Antibody Fv design against a RelE/ParE family toxin

Target, a type II toxin-antitoxin system RelE/ParE family toxin from Citromicrobium: MTDLVISEAARADLREIVDYIARDNPERAETFLDELLARITAVAEHPQAYPVRTDWPVPVRAAVHRRYLIVFREQEQRVEIARVLHSARDIPAILRDQ

Starting Fv: VH: EVQLVESGGGLVQPGGSLRLSCAASGFTFSNYEIHWVRQAPGKGLEWVGWILPGPGYTDYADSVKGRFTISADTSKNTAYLQMNSLRAEDTAVYYCARDGNYLDYWGQGTLVTVSS VL: DIQMTQSPSSLSASVGDRVTITCRASQDIDNELAWYQQKPGKAPKLLIYSASTLQSGVPSRFSGSGSGTDFTLTISSLQPEDFATYYCQQDFGATLTFGQGTKVEIK

Co-folded model of the target and the binder:
């Protein structure tokens, strides 16, 4: 049984994304959050389907949803969602500053 | 009420440049991705790239990277496609489209012809 | 890039026929697939998003199904206004790709 943890940083990322969309489109903000949470659940069910990124400064995995990356770790039947970031951002720099 | 109107198409020689405009109305321009999609005569749809006008994030199809640049002017509610080093295979109708939830609104298209 | 392959490339059908078009993704895209209709000289029109949800204003004779890699657009009883070219499109990745299109013609 795989434990799923959404970190404080990832929860903050999710709030920021939802708030950004909701400025103009609150119904879409709600459906997009549902999509991201569903993708996070799917990641936790099969975390090994997402290879460790060797091109990044830390040993993490990523799943893509539209233009967002769900950045996570898997160890000993635990999946931790570390960040949820727009793919156009400088991901290596953000991960180094954690 | 959502409208997108492309302009700037025309005839250009190979190696030339052309800038297309996509004028948007009826929605908060800075908050929606604007996509460029092209269609060569008698062919299917090919995605070119997108911009999120607020933060200015962009990405491009491999076929146009380094030659095309997408930009936006939020004060004018307008996105631009700057096309440089044009080739015959760039001949197409160019559409802009809004990504609300998938590409839900499209402009009418503007024709670009690249020919000697 | 995620490749999208439509089948068939064209078909002929009569008014009232059931029409089925398939789309296959080169990798698992969950349900992140849309269907568009395009008539000659016009821009594409969104029909279905998230594989199976009808866009507002789209007639109920259109339906979508599938997940993962295999997707289907069905028109249950073809109408005269449905003769057009249909495209699938994935929005799972950071980039977008379309299928090559399926032209539906009058028999």
């Amino acid at each position: 049984m795989t434990d799923l943890v959404i970190s404080e940083a990832a929860r903050a990322d999710l709030r920021e994304i939802v708030d950004y969309i909701a400025r103009d489109n609150p119904e879409r903000a709600e459906t997009f959050l549902d999509e991201l949470l569903a993708r996070i659940t799917a990641v936790a069910e099969h975390p090994q389907a997402y290879p460790v990124r060797t091109d990044w400064p830390v040993p993490v995995r990523a799943a893509v949803h539209r233009r967002y990356l769900i950045v996570f770790r898997e160890q000993e039947q635990r999946v931790e969602i570390a960040r949820v970031l727009h793919s156009a951002r400088d991901i290596p720099a953000i991960l180094r500053d954690q | 009420e959502v409208q997108l109107v492309e302009s700037g198409g025309g005839l250009v020689q190979p190696g030339g440049s052309l800038r297309l405009s996509c004028a948007a109305s009826g929605f908060t321009f800075s908050n929606y991705e604007i996509h460029w999609v092209r269609q060569a005569p008698g062919k299917g749809l090919e995605w070119v790239g997108w911009i999120l006008p607020g933060p200015g994030y962009t990405d491009y199809a491999d076929s146009v990277k380094g030659r095309f640049t997408i930009s936006a002017d939020t004060s004018k509610n307008t996105a631009y496609l700057q096309m440089n080093s044009l080739r015959a295979e760039d001949t197409a109708v160019y559409y802009c489209a809004r990504d609300g939830n998938y590409l839900d609104y499209w402009g009418q298209g503007t024709l670009v012809t690249v020919s000697s | 890039d995620i490749q999208m392959t439509q089948s068939p490339s064209s078909l002929s059908a009569s008014v009232g026929d059931r029409v089925t078009i398939t789309c296959r993704a080169s990798q698992d895209i969950d349900n992140e697939l849309a269907w568009y209709q395009q008539k000659p000289g016009k821009a594409p029109k969104l029909l279905i998003y998230s594989a199976s949800t009808l866009q507002s204003g789209v007639p109920s004779r259109f339906s979508g199904s599938g997940s993962g890699t295999d997707f289907t657009l069905t028109i249950s009883s073809l109408q005269p206004e449905d003769f057009a070219t249909y495209y699938c499109q994935q929005d799972f990745g950071a980039t977008l790709t379309f299928g090559q299109g399926t032209k539906v013609e009058i028999k």

The site is rich in arginine. It takes in Y20, R23, D24, R28, E35 and R39 on helices, V64, H65 and H86 on strands, and N25, R66, R67, S87, A88 and R89 on loops. Binder residues are marked HC or LC for the heavy or light chain, and unmarked residues belong to the target. Numbering is sequential along each chain.

In the starting design, HC D99 and LC D91 form salt bridges with R66 and R67, HC E33 with R67, LC D30 with R39, and LC E32 with R39 and R66. CDR-H1 lies against Y20, D24 and N25, while HC W50 and HC Y57 cover the area around H86.

All binding effects here are estimated from computed structures, and none has been tested by experiment. Each mutant is made from and compared with the baseline, the best design up to that point.

1. LC A94S is predicted to strengthen binding greatly and becomes the baseline. This CDR-L3 alanine only grazes V64, R66 and R67, and the serine sits just as lightly against R66, R67 and S87. The clearer change is at LC E32, which trades its salt bridge with R66 for packing against that residue and hydrogen bonds to H65 and the R66 backbone. A small polar group may suit this spot, but the serine's own contacts do not explain so large a gain.

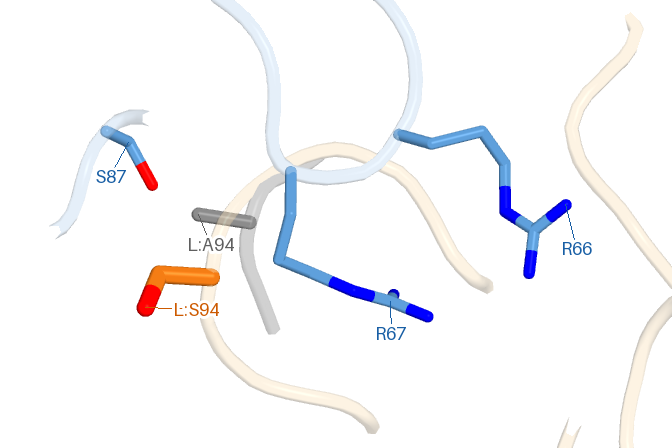
LC A94S beside R66, R67 and S87, with the old side chain in gray, the new one in orange and target residues in blue. Only one of the repeated predictions is pictured each time, with dashes for its possible hydrogen bonds; the discussion ignores those that don't recur across predictions.

2. LC S94I is predicted to weaken binding, so serine stays. Isoleucine makes fuller contact, resting against V64, R67 and S87. However, LC E32 loses its links to R39 and H65 and sits near the like charge of E35, although it regains the R66 salt bridge. The branched hydrophobic side chain may gain its packing at the expense of the surrounding polar network.

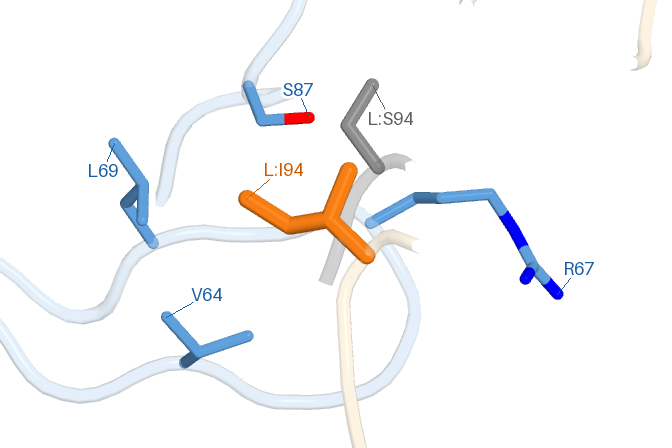
LC S94I with V64, R67, L69 and S87 of the target.

3. HC W50E is predicted to weaken binding sharply and is dropped. The CDR-H2 tryptophan lies against R67 and H86, whereas the glutamate mutant cannot be placed reliably on the target. An acid might seem a natural partner for R67, but the broad aromatic surface probably supplies support that a charge cannot replace.

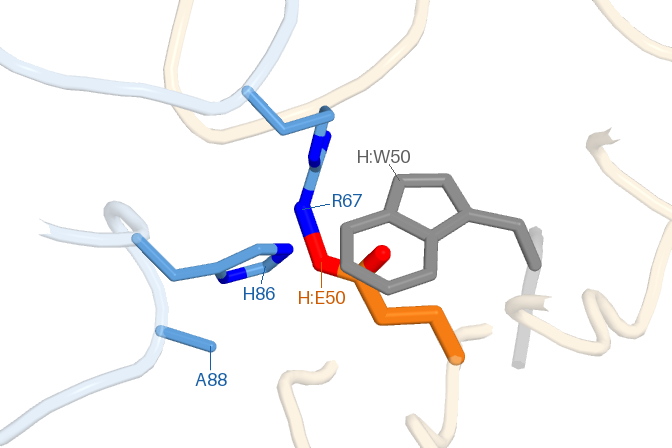
HC W50E with R67, H86 and A88 of the target.

4. With HC Y57H, predicted binding is much weaker, and the baseline stands. This CDR-H2 tyrosine spans H86, A88 and R89. Histidine keeps an aromatic ring, but a smaller and more polar one that may cover the patch poorly. The modeled complex is too uncertain to show any new contacts.

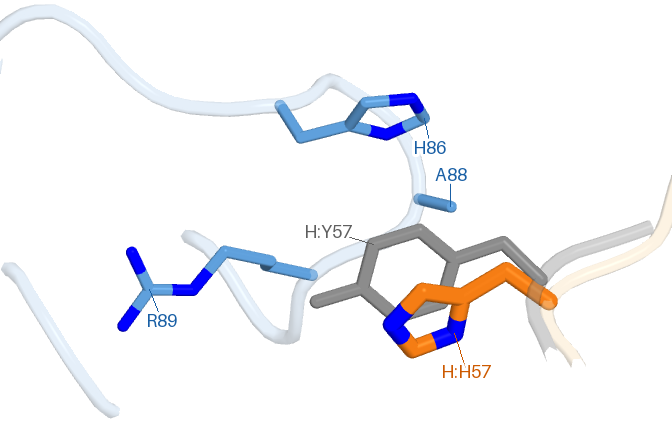
HC Y57H laid onto the earlier design's pose, with H86, A88 and R89.

5. LC E32L is predicted to strengthen binding and is carried forward. The CDR-L1 glutamate has a salt bridge with R39 and hydrogen bonds to H65 and the R66 backbone. Leucine keeps only the packing against H65, while neighboring LC N31 picks up a hydrogen bond to R39. One reading is that the glutamate's polar contacts do not repay the cost of taking a charge out of water, particularly with E35 in the vicinity.

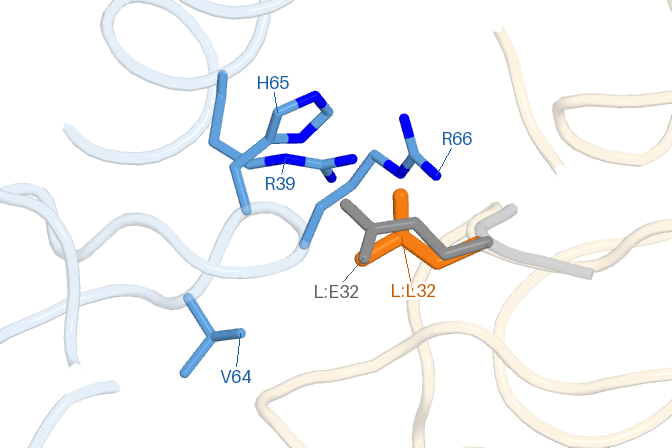
LC E32L among R39, V64, H65 and R66.

6. HC Y57S is predicted to weaken binding substantially, and tyrosine is retained. Serine touches A88 and hydrogen bonds to its backbone, but gives up H86 and R89. HC L52 gains contact with H86, while CDR-H1 loses some of its hold on Y20 and D24. Taken with the histidine result, this suggests that the position needs the reach and surface of a large ring.

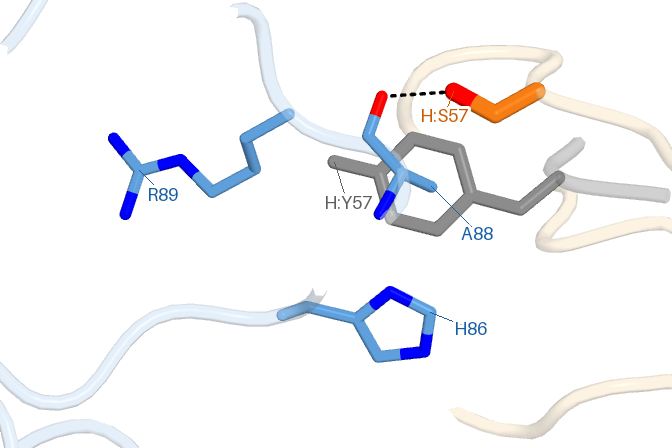
HC Y57S next to H86, A88 and R89.

7. HC N31L strengthens predicted binding and joins the baseline. In CDR-H1, the asparagine rests on Y20 and hydrogen bonds to its backbone. Leucine gives up that bond but lies across both Y20 and R23. The tyrosine ring and the aliphatic stem of the arginine plausibly offer a nonpolar surface that suits leucine better than an amide.

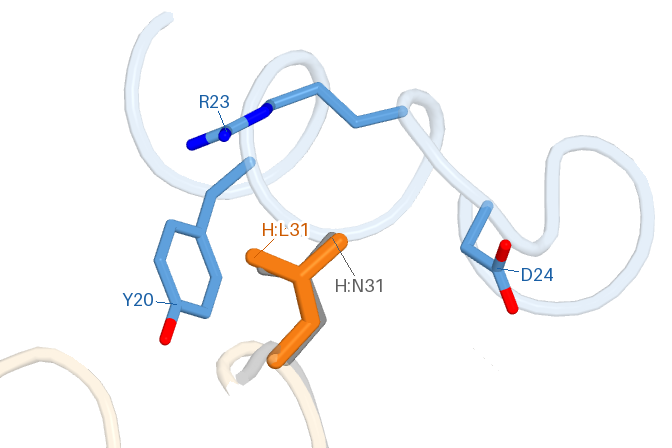
HC N31L alongside Y20, R23 and D24.

8. HC Y32I leaves predicted binding about the same and is not adopted. The CDR-H1 tyrosine both touches D24 and hydrogen bonds to it, and isoleucine preserves only the packing. The hydroxyl's bond appears to add little, perhaps because water can serve the aspartate about as well.

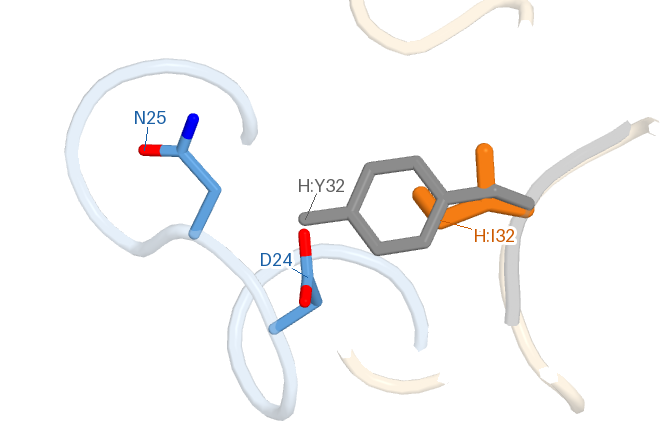
HC Y32I with D24 and N25 of the target.

9. HC E33N is predicted to weaken binding, so glutamate remains. Its salt bridge from CDR-H1 to R67 gives way to a glancing contact. The bridge from HC D99 to R66 and the hydrogen bond from LC N31 to R39 also disappear. Added packing elsewhere, on Y20, D24 and H86, apparently cannot make up for a short neutral side chain that hardly engages R67.

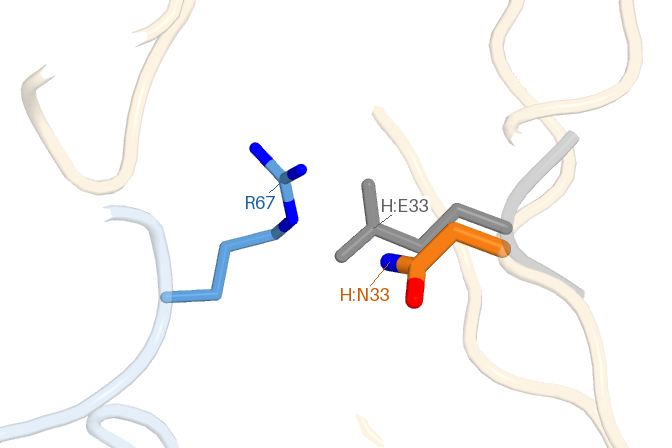
HC E33N beside the target's R67.

10. HC L52Y has no clear effect on predicted binding, and leucine stays. The CDR-H2 leucine only brushes Y20 and H86, while tyrosine settles against both and HC L31 gains contact with D24. The contacts do not explain why this closer fit brings no benefit.

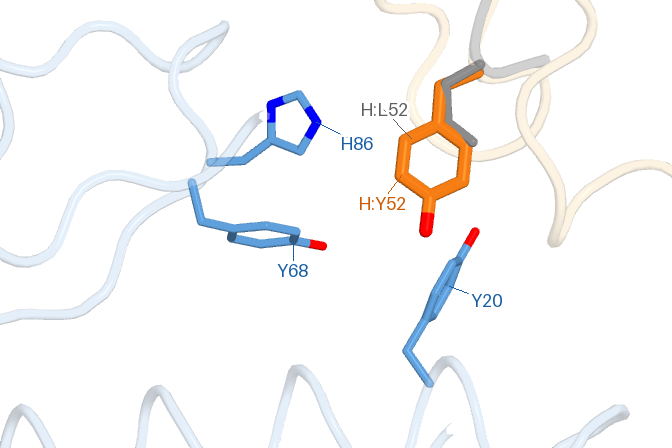
HC L52Y with Y20, Y68 and H86 of the target.

11. For LC T95S, predicted binding is essentially unchanged, and the baseline is kept. Neither threonine nor serine makes a lasting contact with the target from this CDR-L3 position, so removing a methyl group probably alters little at the interface.

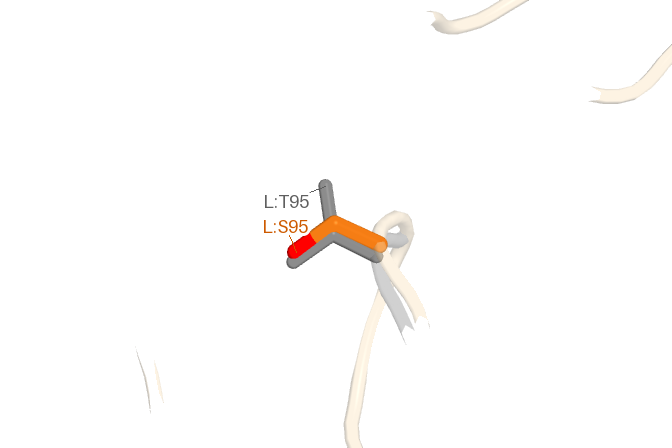
LC T95S, with no target residue close enough to be drawn.

12. LC S94D is predicted to bind about as well as the baseline and is not carried forward. Aspartate replaces the serine's light contacts with a hydrogen bond to S87, but forms no salt bridge with nearby R67. Read alongside alanine and isoleucine, it suggests a preference for a compact polar residue here, with no extra reward for charge.

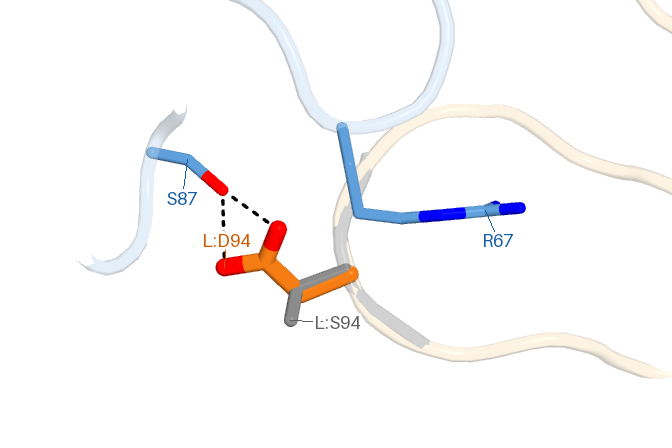
LC S94D near R67 and S87.

13. HC N101D is predicted to weaken binding and is set aside. The CDR-H3 asparagine lies against R28 and hydrogen bonds to it. Aspartate turns that bond into a salt bridge, but also brings a negative charge close to E35. Repulsion likely outweighs the new pairing, whereas the neutral amide can engage R28 without that penalty.

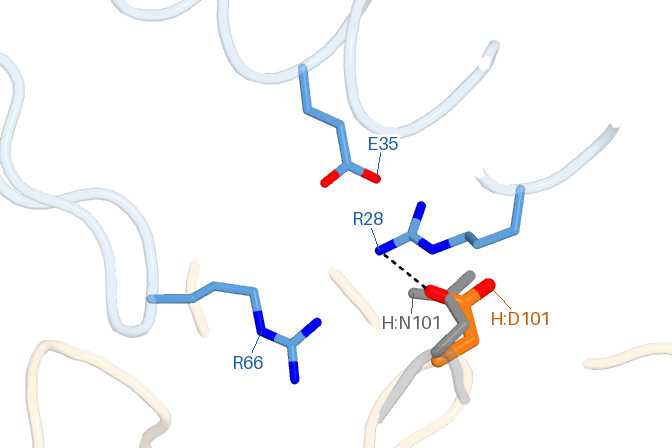
HC N101D with R28, E35 and R66 of the target.

14. HC S30D makes little difference to predicted binding, so serine is kept. This CDR-H1 position hydrogen bonds to Y20 through its own backbone, before and after the mutation. That probably explains why the change of side chain matters so little.

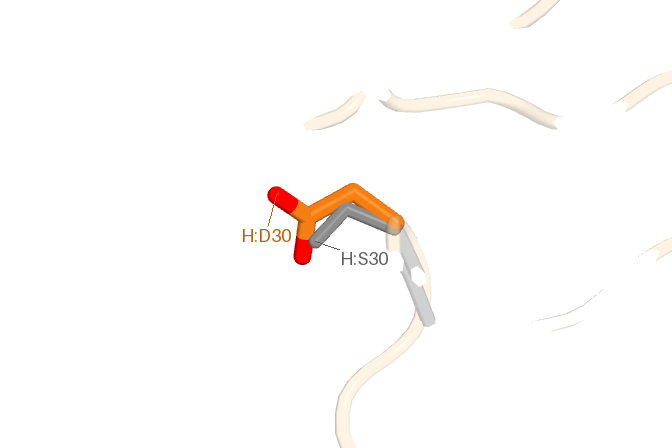
HC S30D, shown without target residues because none is near enough to draw.

15. HC E33H is predicted to leave binding roughly level, and the baseline stands. The salt bridge with R67 is lost, but histidine lies against that arginine and hydrogen bonds to H86. HC D99 again loses its bridge to R66, though here HC N101 gains a hydrogen bond to it. The contrast with asparagine suggests that the charge is dispensable if the replacement still makes substantial contact.

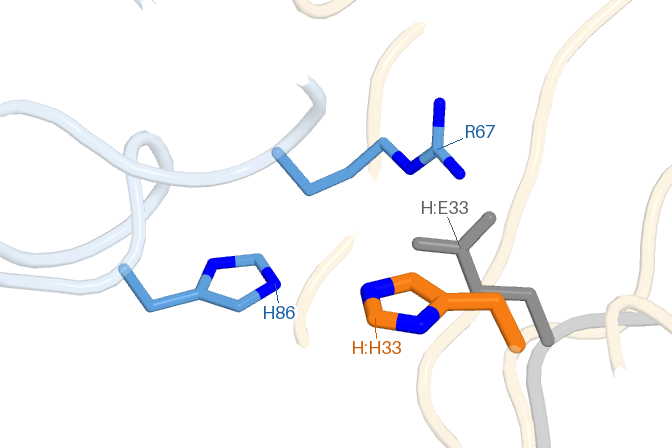
HC E33H next to R67 and H86.

16. LC G93S is predicted to weaken binding severely and is discarded. The backbone of this CDR-L3 glycine hydrogen bonds to R67 and to the backbone of R66. Serine loses these bonds and only skims R67, and new packing on the arginines by HC E33, LC L32 and LC D91 does not compensate. Glycine likely permits a loop shape or a close approach that even a small side chain disrupts.

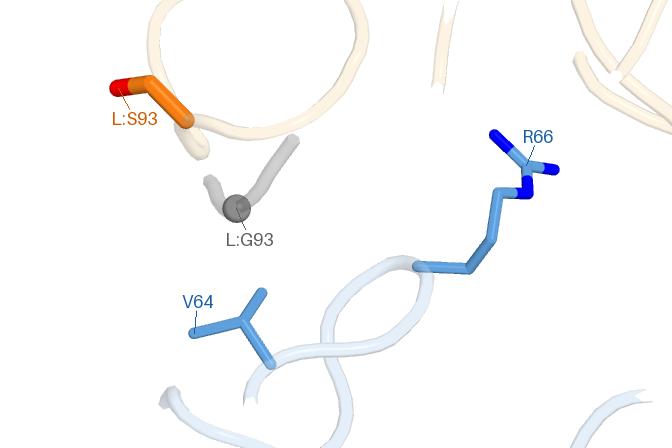
LC G93S with V64 and R66 of the target.

17. With LC S50N, predicted binding holds about steady, and the mutation is not taken up. The CDR-L2 serine is at the edge of contact with E35, and the longer asparagine reaches it with a hydrogen bond. That bond may simply replace one with water, for little net gain.

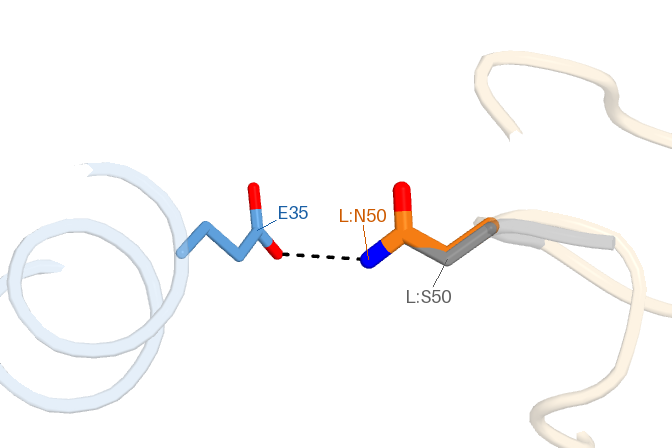
LC S50N beside the target's E35.

18. HC H35K is predicted to weaken binding, so histidine stays. The CDR-H1 histidine makes only marginal contact with R67, and lysine places a positive charge close to it. HC E33 gains packing against R67, but repulsion between the lysine and the arginine probably dominates.

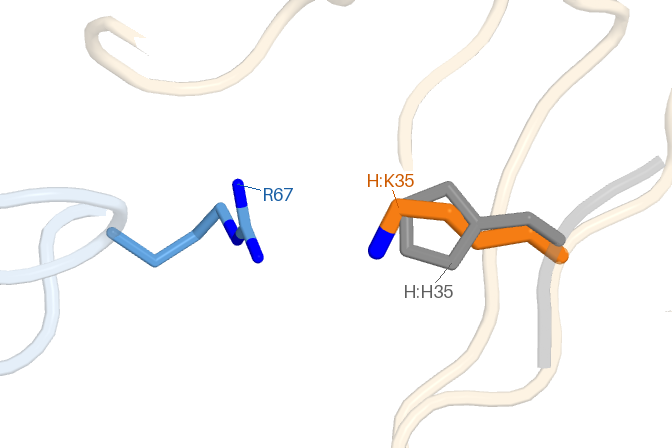
HC H35K near the target's R67.

The best design overall is LC A94S + LC E32L + HC N31L. It is predicted to bind far more strongly than the starting Fv, and its interface is modeled with confidence.

Final Fv: VH: EVQLVESGGGLVQPGGSLRLSCAASGFTFSLYEIHWVRQAPGKGLEWVGWILPGPGYTDYADSVKGRFTISADTSKNTAYLQMNSLRAEDTAVYYCARDGNYLDYWGQGTLVTVSS VL: DIQMTQSPSSLSASVGDRVTITCRASQDIDNLLAWYQQKPGKAPKLLIYSASTLQSGVPSRFSGSGSGTDFTLTISSLQPEDFATYYCQQDFGSTLTFGQGTKVEIK

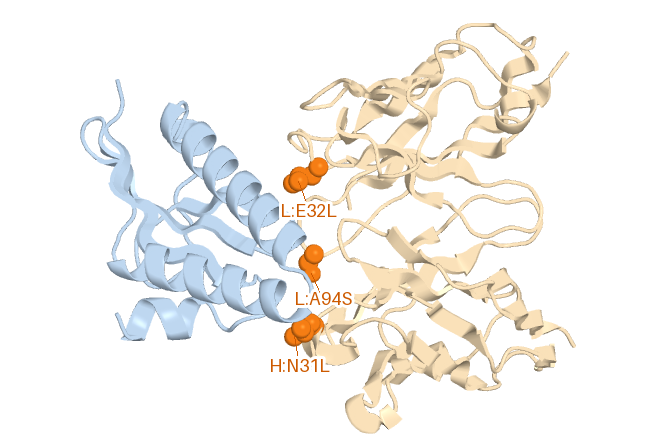
The whole final complex, with the target in pale blue, the binder in pale orange and the side chains that differ from the start as orange spheres.

The predictions favor a binder built around R66 and R67. HC D99 and LC D91 pair with these arginines and LC D30 pairs with R39, although no mutant tests those acids directly. The clearest preferences are for glycine at LC 93, whose backbone bonds to the arginine loop, and for large aromatics in CDR-H2: HC W50 against R67, and HC Y57 across H86, A88 and R89. HC 33 does best with a side chain that engages R67, either glutamate through charge or histidine through packing.

Around this center, the predictions favor leucine at HC 31 over Y20 and R23, leucine at LC 32 against H65, a small polar residue at LC 94, and a neutral amide at HC 101 beside R28. HC 30, HC 32, HC 52, LC 50 and LC 95 each tolerate the substitution tried, without benefit.

They argue against shrinking the CDR-H2 aromatics, adding a side chain at LC 93, putting hydrophobic bulk at LC 94, or placing positive charge near R67. Despite the site's many arginines, none of the added acids improves predicted binding, and negative charge near E35 is best avoided.